Scientist: The target is thymidylate kinase from Sulfurovum sp., with this sequence: MYILFEGIDTCGKSTQMELLTQKHPGIITTHEPGGTAFGQQAREILLSDSLRSKRAELLLFLADRAEHYEEVVEPNHDKIVVSDRGFVSGIGYALANGDFDFDELVALNRFALKDHFPDRIILFMTDMETLKQRISEKELDGIELRGLEYLLRVQEHMKESILKLGIPHLFIDATDSIENIHQSILTYLKV

The starting minibinder is: SREERRRMRARIYEAYERRLERLLARVEAAAPGMSPEELERETEKARQDAFDLYWQFRSGLGDDD

Computed backbone of the complex, before any changes:
């Protein structure tokens, strides 16, 4: 079973992934981008700002996704694989940027995933107040308020994309208690 | 490790700053041919592009708490 934990930064995904794996040690956890040896090299290229083409950057993110699927997800098809982010993050950020259209992004991700979209998506939803609070506790320096508004638009693009694709999902209120969220996830995954 | 995540965050922030500076310089070079509205729109697109890079990689490190 291929499961995504999706959400913008500081929404509590890591805490919930840890609780899930403590309860079920047989669950395989992974992440994107950079979840493979190739993916780590792809990250280095993207961070070097050596690419001038936004298309080349998108294709490199998709190459990371394709390698991750074949190296991590596909070999473990008989297990539960939970990825910290996947294609929904890729589409959400790409749509918020505005240079690509939804149908094009879906076709490219379908190709990268060998037509095997996630079986379940858990999307953590937050709001402006919570986002400001959690980021200011960690590393808000240098990030302006309009950057936070952009992240919430990315979140809306993620939600809309999940709904439009009709993938089985759970929308989590990230402002809820850690224990309530954990129980909702266990109930939804029937684990 | 925590130290590796700290180093990667600093690298991501440096990449963000480098990209933002490059994109804003490109907008500035094209500014004489733009209306005030076009200039504001292109400046905002440059900022969003750099934020996109930053948050995609910052998010991939996972939350620290």
């Amino acid at each position: 079973m291929y499961i995504l934990f999706e959400g913008i930064d500081t929404c509590g995904k890591s805490t919930q992934m840890e609780l899930l794996t403590q309860k079920h040690p047989g669950i395989i956890t992974t992440h994107e981008p950079g979840g493979t040896a190739f993916g780590q090299q792809a990250r280095e290229i993207l961070l070097s700002d050596s690419l001038r083409s936004k298309r080349a950057e998108l294709l490199l993110f998709l190459a990371d996704r394709a390698e991750h699927y074949e190296e991590v997800v596909e070999p473990n098809h008989d297990k539960i694989v939970v990825s910290d982010r996947g294609f929904v993050s890729g589409i959400g950020y790409a749509l918020a940027n505005g240079d690509f259209d939804f149908d094009e992004l879906v076709a490219l991700n379908r190709f990268a995933l060998k037509d095997h979209f996630p079986d379940r998506i858990i999307l953590f939803m937050t709001d402006m107040e919570t986002l400001k609070q959690r980021i200011s506790e960690k590393e808000l320096d240098g990030i302006e308020l309009r950057g936070l508004e952009y992240l919430l638009r990315v979140q809306e693009h993620m939600k809309e994309s999940i709904l439009k694709l009709g993938i089985p999902h759970l929308f989590i209120d990230a402002t809820d208690s850690i224990e309530n969220i954990h129980q909702s996830i266990l109930t939804y995954l029937k684990v | 490790s925590r130290e590796e995540r700290r180093r990667m965050r600093a690298r991501i922030y440096e990449a963000y700053e480098r990209r933002l500076e490059r994109l804003l310089a490109r907008v500035e070079a094209a500014a004489p041919g733009m209306s005030p509205e076009e200039l504001e729109r292109e400046t905002e697109k440059a900022r969003q592009d750099a934020f996109d890079l930053y948050w995609q990689f910052r998010s991939g490190l996972g939350d620290d708490d």

How does it sit?

Colleague: It lays two helices against the target. On the first, Arg11 pairs with target Glu44, and Arg19 with target Asp49 and Glu57. On the second, Phe57 nestles among target Pro33, Arg43, Leu46, Leu47 and Phe61, while Glu44 pairs with target Arg146. Every structure and binding effect here is computed, not measured.

Scientist: What does R9H+F57W do to binding?

Colleague: Nothing much, by prediction. His9 gives up the salt bridge to target Glu139. Trp57 fills roughly the same pocket as phenylalanine, trading target Leu47 for Ala42, so there seems to be room for a larger ring.

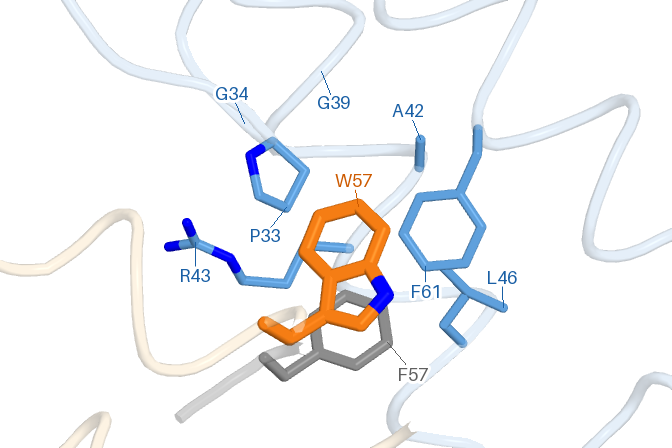
F57W beside target Pro33, Arg43, Leu46 and Phe61, with the old side chain gray, the new one orange and target residues blue. Each close-up shows one of several predicted models, with close polar atoms joined by dashes; the description keeps to bonds found in a majority of the models.

Scientist: Would the binder bind better or worse after R19K+F51L?

Colleague: Neither; it is expected to be similar. Lys19 keeps the salt bridge to target Glu57, though not to Asp49. Leu51 only grazes the target where phenylalanine lay against its Gly147 and Tyr150. Both losses appear tolerable.

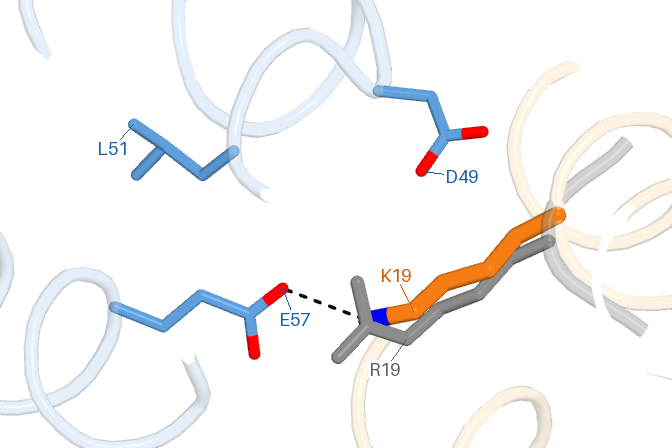
R19K with target Asp49, Leu51 and Glu57.

Scientist: Does R19K+E44S do anything to binding?

Colleague: Yes, it is predicted to weaken it. Lys19 behaves as before, while Ser44 offers target Arg146 a hydrogen bond in place of a salt bridge and packing. Since the previous mutant tolerated Lys19, suspicion falls on losing the binder's Glu44, alone or in combination.

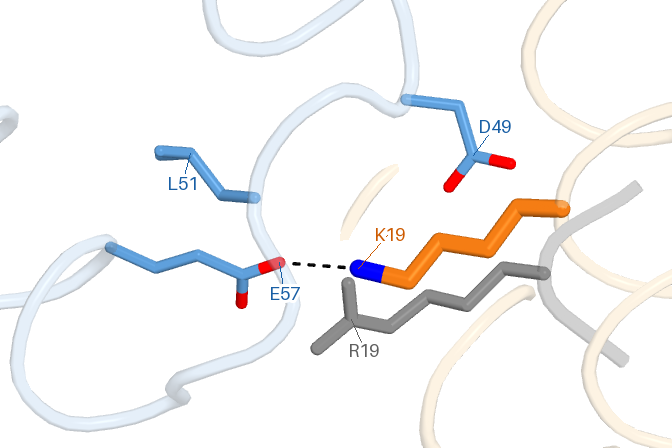
R19K near target Asp49 and Glu57.

Scientist: Would M8R+R9I+D49Y be worth keeping?

Colleague: Not especially; modelled binding barely changes. Neither Arg8 nor Ile9 holds a steady contact, again suggesting that the bridge to target Glu139 is dispensable. Tyr49 replaces a salt bridge to target Lys54 with packing there and a hydrogen bond to target Glu57, perhaps an even trade.

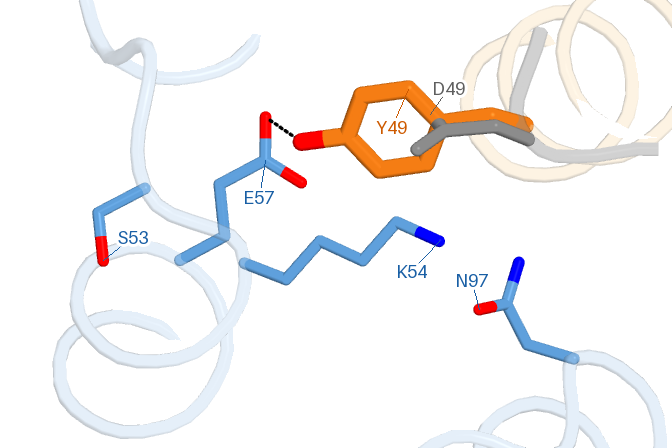
D49Y with target Lys54, Glu57 and Asn97.

Scientist: Would Q48A+W55A+D65E help or hurt?

Colleague: Neither, the predictions say. Ala48 still meets target Tyr150, and Glu65 stays peripheral. Ala55 keeps target Tyr93 but loses Asp9 and Leu151, so the big tryptophan may contribute less than its size suggests. A new bridge from binder Arg47 to target Glu144 could also compensate.

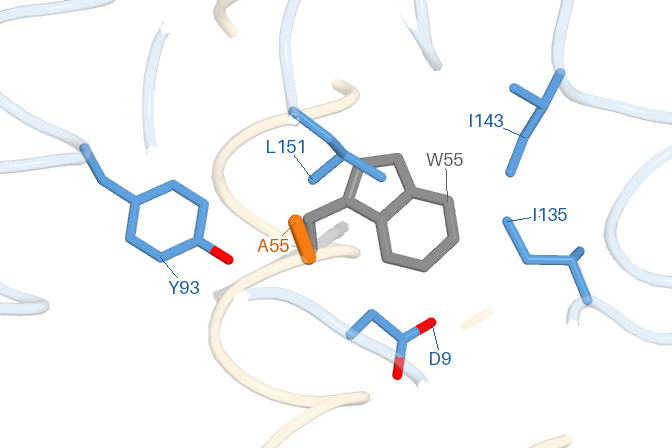
W55A with target Asp9, Tyr93 and Leu151.

Scientist: Would F51Y+Y54W+S59D bind better or worse than the running best?

Colleague: About the same, as modelled. Tyr51 and Trp54 both reach target Ile143. Asp59 turns a hydrogen bond with target Arg85 into a salt bridge and bonds to target Tyr93, but sits near the target's negative Asp9. That repulsion may offset the gains.

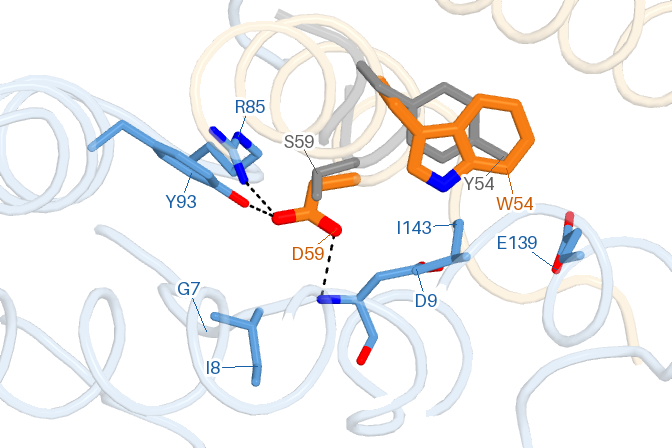
S59D and Y54W with target Asp9, Arg85, Tyr93 and Ile143.

Scientist: How would you sum up R9E+R22H+L61F?

Colleague: A predicted decline. Glu9 loses the bridge to target Glu139, and Phe61 settles against target Arg43. His22 keeps only a hydrogen bond to target Asp49, dropping that salt bridge and the packing on target Arg52. Other replacements of Arg9 were tolerated, so the new negative charge or either companion mutation could be responsible.

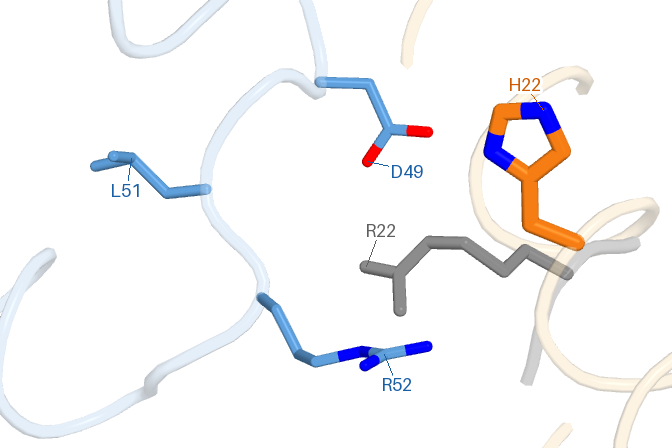
R22H with target Asp49, Leu51 and Arg52.

Scientist: Is binding better or worse after R22E+Y54M+F57S?

Colleague: Neither; it should be similar in the model. Glu22 turns repulsion from target Arg52 into a salt bridge, binder Arg18 picks up target Asp49, and Met54 merely brushes the surface. Ser57 abandons the pocket packing, leaving a backbone hydrogen bond to target Arg43. The rearranged charges may compensate for that.

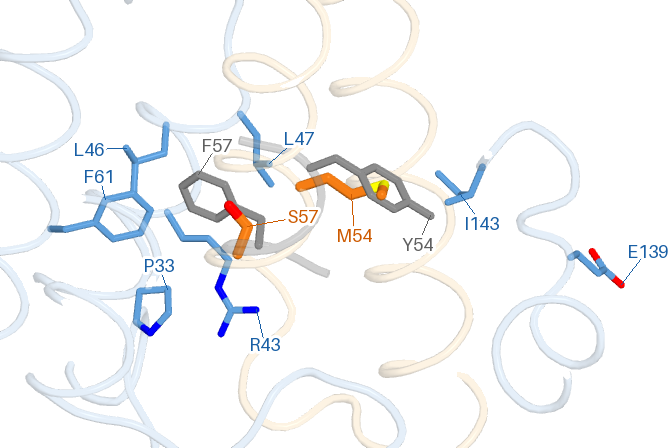
F57S and Y54M with target Arg43, Leu46, Phe61 and Ile143.

Scientist: Does M34L+R47Y+D63P affect binding at all?

Colleague: Not really, it is predicted to be neutral. Leu34 makes no steady contact and Pro63 hardly any. Tyr47 gains packing on target Arg146, but binder Asp52 leaves target Tyr93 and Tyr150 for Lys54, so contacts are mostly redistributed.

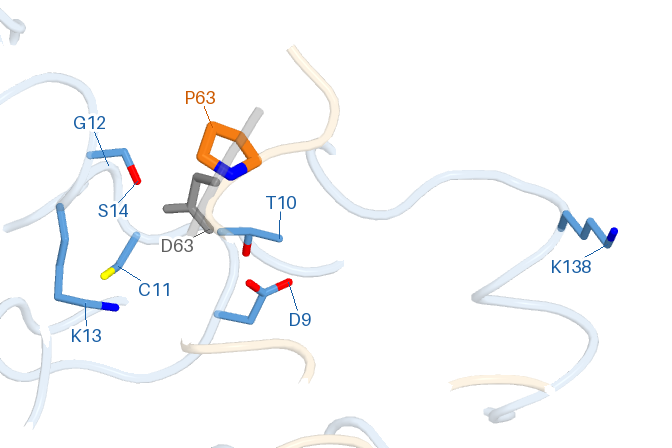
D63P near target Asp9 and Ser14.

Scientist: If M8I+Y16L+F57A were adopted, would it be worth keeping?

Colleague: No, computed binding declines. Ile8 and Leu16 have no steady contacts, and Ala57 retains only target Leu47. The binder shifts, and its Phe51 leaves target Gly147 and Tyr150. Emptying the pocket may contribute, but Ser57 was tolerated in other company, so size alone cannot explain this.

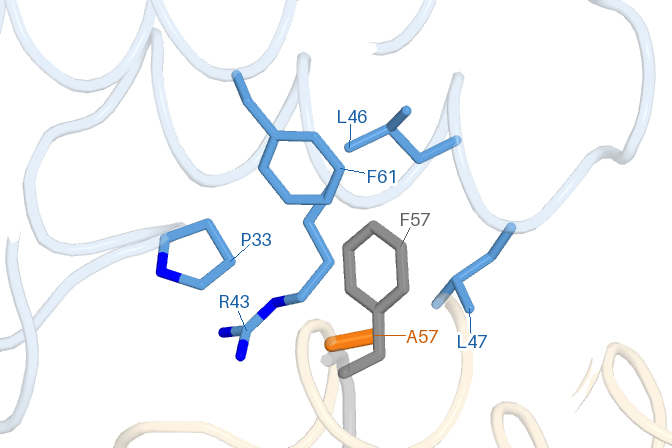
F57A with target Pro33, Leu46, Leu47 and Phe61.

Scientist: Does R11Q+R19A help or hurt the interaction?

Colleague: It hurts badly in the prediction, leaving no reliable placement for the binder. These arginines paired with target Glu44, Asp49 and Glu57. Neutral side chains cannot form those salt bridges, which plausibly anchor the first helix, though the two losses cannot be separated.

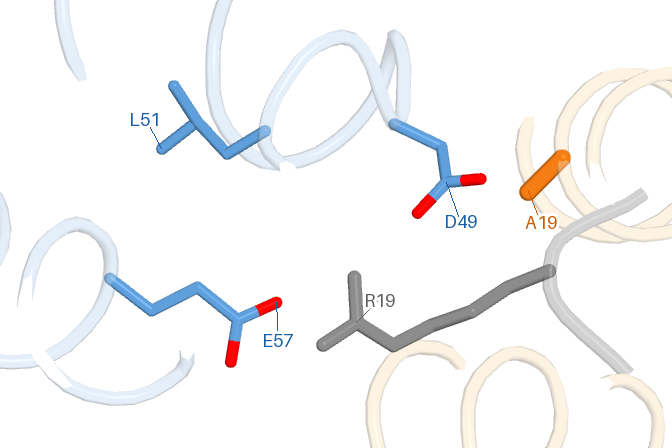
R19A with target Asp49, Leu51 and Glu57.

Scientist: How does A15V+S59W+G60Y compare with the running best?

Colleague: It is predicted to bind about equally. Val15 adds target Asp49, Trp59 reaches target Thr10 and Leu151, and Tyr60 lodges among target Phe61, Arg85 and Tyr93. But the binder moves, and its Glu44 loses the bridge to target Arg146. The extra bulk seems to cost as much as it brings.

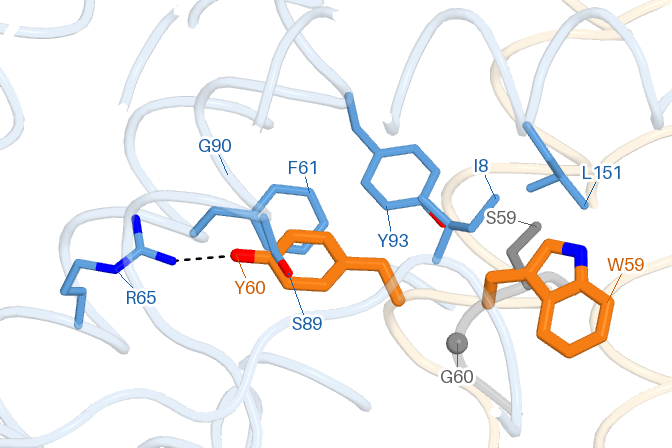
G60Y and S59W with target Phe61, Arg65, Tyr93 and Leu151, the old binder laid onto the new pose.

Scientist: What is the short verdict on R19V+E44D+L53V?

Colleague: A steep predicted decline, with no trustworthy pose. Val19 cannot pair with target Asp49 or Glu57, the shorter Asp44 may struggle to reach target Arg146, and Val53 shrinks a marginal contact with target Leu46. The blame is uncertain, but this is another large drop with position 19 uncharged.

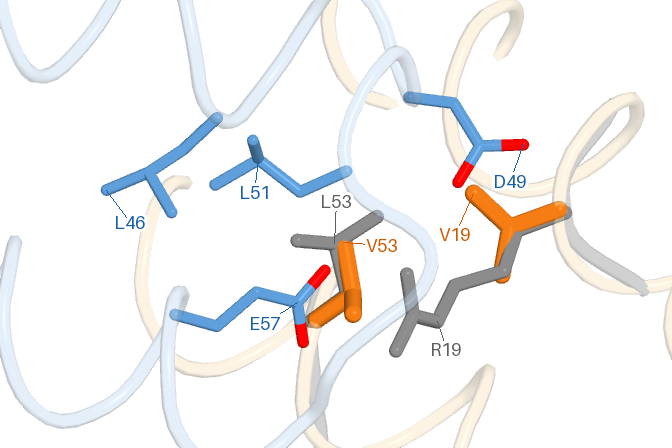
R19V and L53V with target Leu46, Asp49 and Glu57, the mutant laid onto the earlier design's pose.

Scientist: Would it bind better or worse after A15G+R18T+D49N?

Colleague: Neither, going by the model. Gly15 loosens its packing on target Leu47, Thr18 loses the hydrogen bond to that residue's backbone, and Asn49 loses the bridge to target Lys54. These look like secondary contacts, and binder Met8, Arg11 and Tyr13 gain some packing.

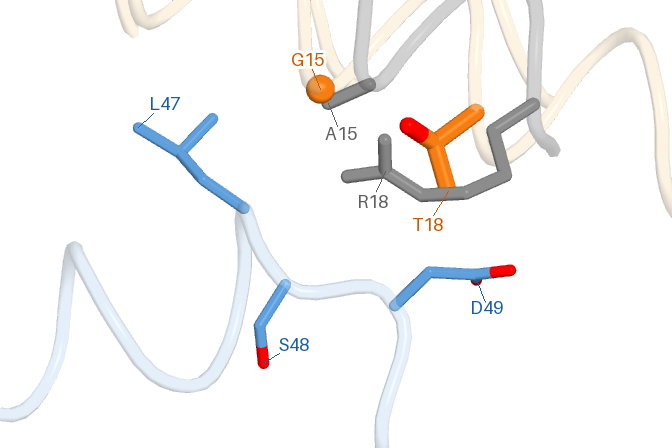
R18T and A15G with target Leu47, Ser48 and Asp49.

Scientist: Does Q48G+F57M change binding?

Colleague: Yes, it is predicted to strengthen it, and this becomes the running best. Met57 touches the same pocket residues as phenylalanine, and its flexible chain may fit them more comfortably. Gly48 largely releases target Tyr150, while binder Lys45 and Ser59 gain hydrogen bonds to target Asn97 and Glu32. Either mutation could be responsible.

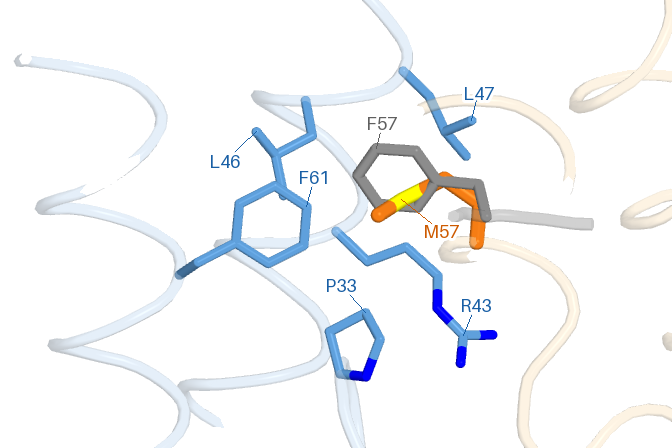
F57M with target Pro33, Arg43, Leu46, Leu47 and Phe61.

Scientist: Would R47V+L53F+W55L be worth adding?

Colleague: Yes, predicted binding improves, so all three carry forward. Arg47 was bridging to target Glu144 but lay near the positive Arg146; Val47 packs along both, plus target Ile143 and Gly147. Phe53 extends from target Leu46 to Leu47, and the smaller Leu55 keeps target Asp9 and Leu151. Binder Tyr16 and Arg19 gain hydrogen bonds to target Glu144 and Tyr93. A closer overall fit is plausible, with no single mutation isolated.

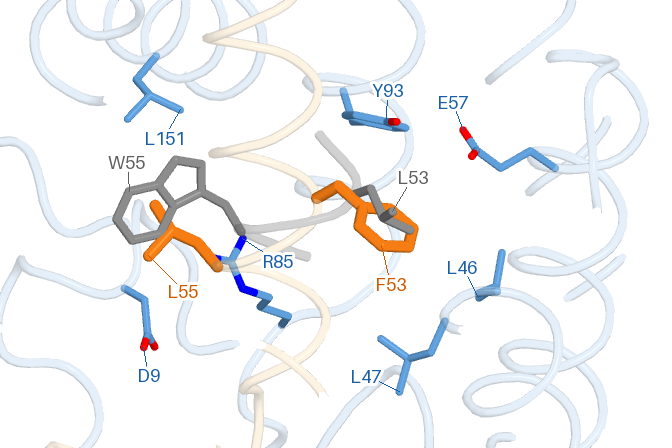
W55L and L53F with target Asp9, Leu46, Leu47 and Leu151.

Scientist: Would L24R+M57I help or hurt?

Colleague: Hurt, by prediction. Arg24 bridges to target Glu144, but binder Tyr16 loses its hold on that residue, and Val47 leaves target Ile143. The branched Ile57 no longer reaches target Pro33. Competition for the glutamate or a poorer pocket fit could each explain it.

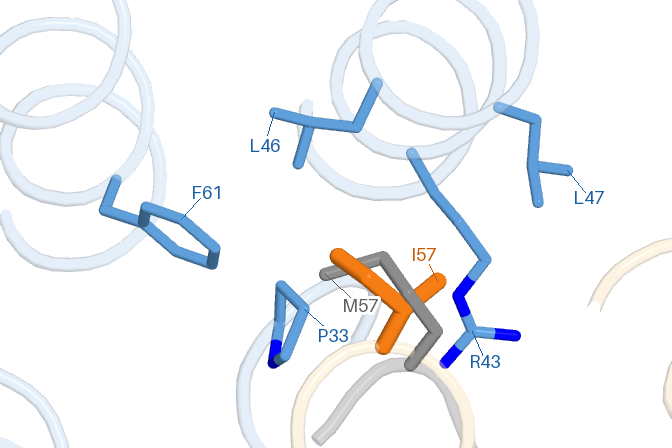
M57I with target Pro33, Arg43, Leu46 and Phe61.

Scientist: Would Y13K+A15W+R19Y bind better or worse than the running best?

Colleague: Far worse, as computed. Lys13 stays marginal and Trp15 still rests on target Leu47. Tyr19 loses the bridges to target Asp49 and Glu57 and the hydrogen bond to target Tyr93. The bulky tryptophan may contribute, but the missing charge fits the earlier large drops.

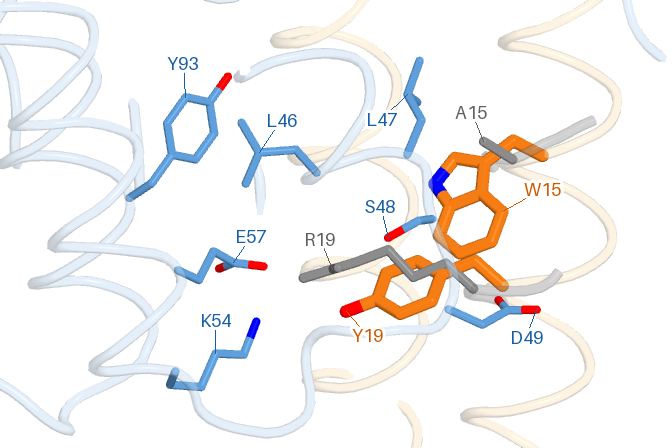
R19Y and A15W with target Leu47, Asp49, Glu57 and Tyr93.

Scientist: Which design comes out best overall?

Colleague: The one carrying R47V+Q48G+L53F+W55L+F57M, which has a confidently modelled interface and is predicted to bind far better than the start. Its sequence is: SREERRRMRARIYEAYERRLERLLARVEAAAPGMSPEELERETEKAVGDAFDFYLQMRSGLGDDD

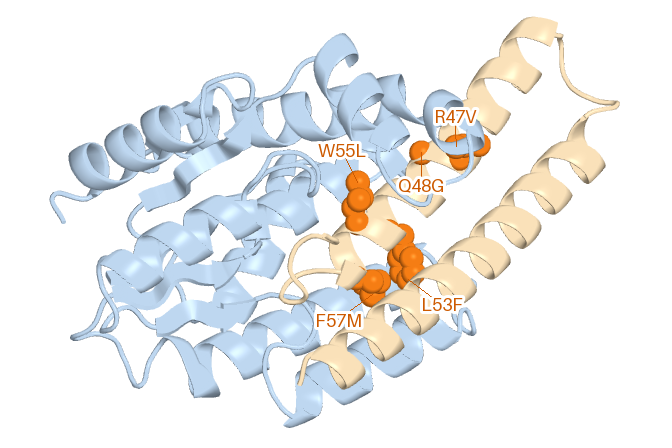
The final complex, with the target pale blue, the binder pale orange and side chains that differ from the start as orange spheres.

Scientist: So what does this target want from a binder?

Colleague: The predictions favor a long, positive side chain at binder position 19, facing target Asp49 and Glu57. Lysine can serve, but every mutant with a neutral residue there falls sharply, always alongside other mutations. They also favor keeping binder Arg11 opposite target Glu44, and binder Glu44, which ends up paired with target Arg153.

On the second helix they favor, as a set, a flexible methionine at 57 in the pocket by target Phe61, phenylalanine at 53 over target Leu46 and Leu47, valine at 47 against target Ile143 to Gly147, leucine at 55 and glycine at 48. Avoid stripping the anchoring charges, and be wary of disturbing binder Tyr16's bond to target Glu144. Added bulk at 54, 59 and 60 makes more contacts without a predicted gain in binding.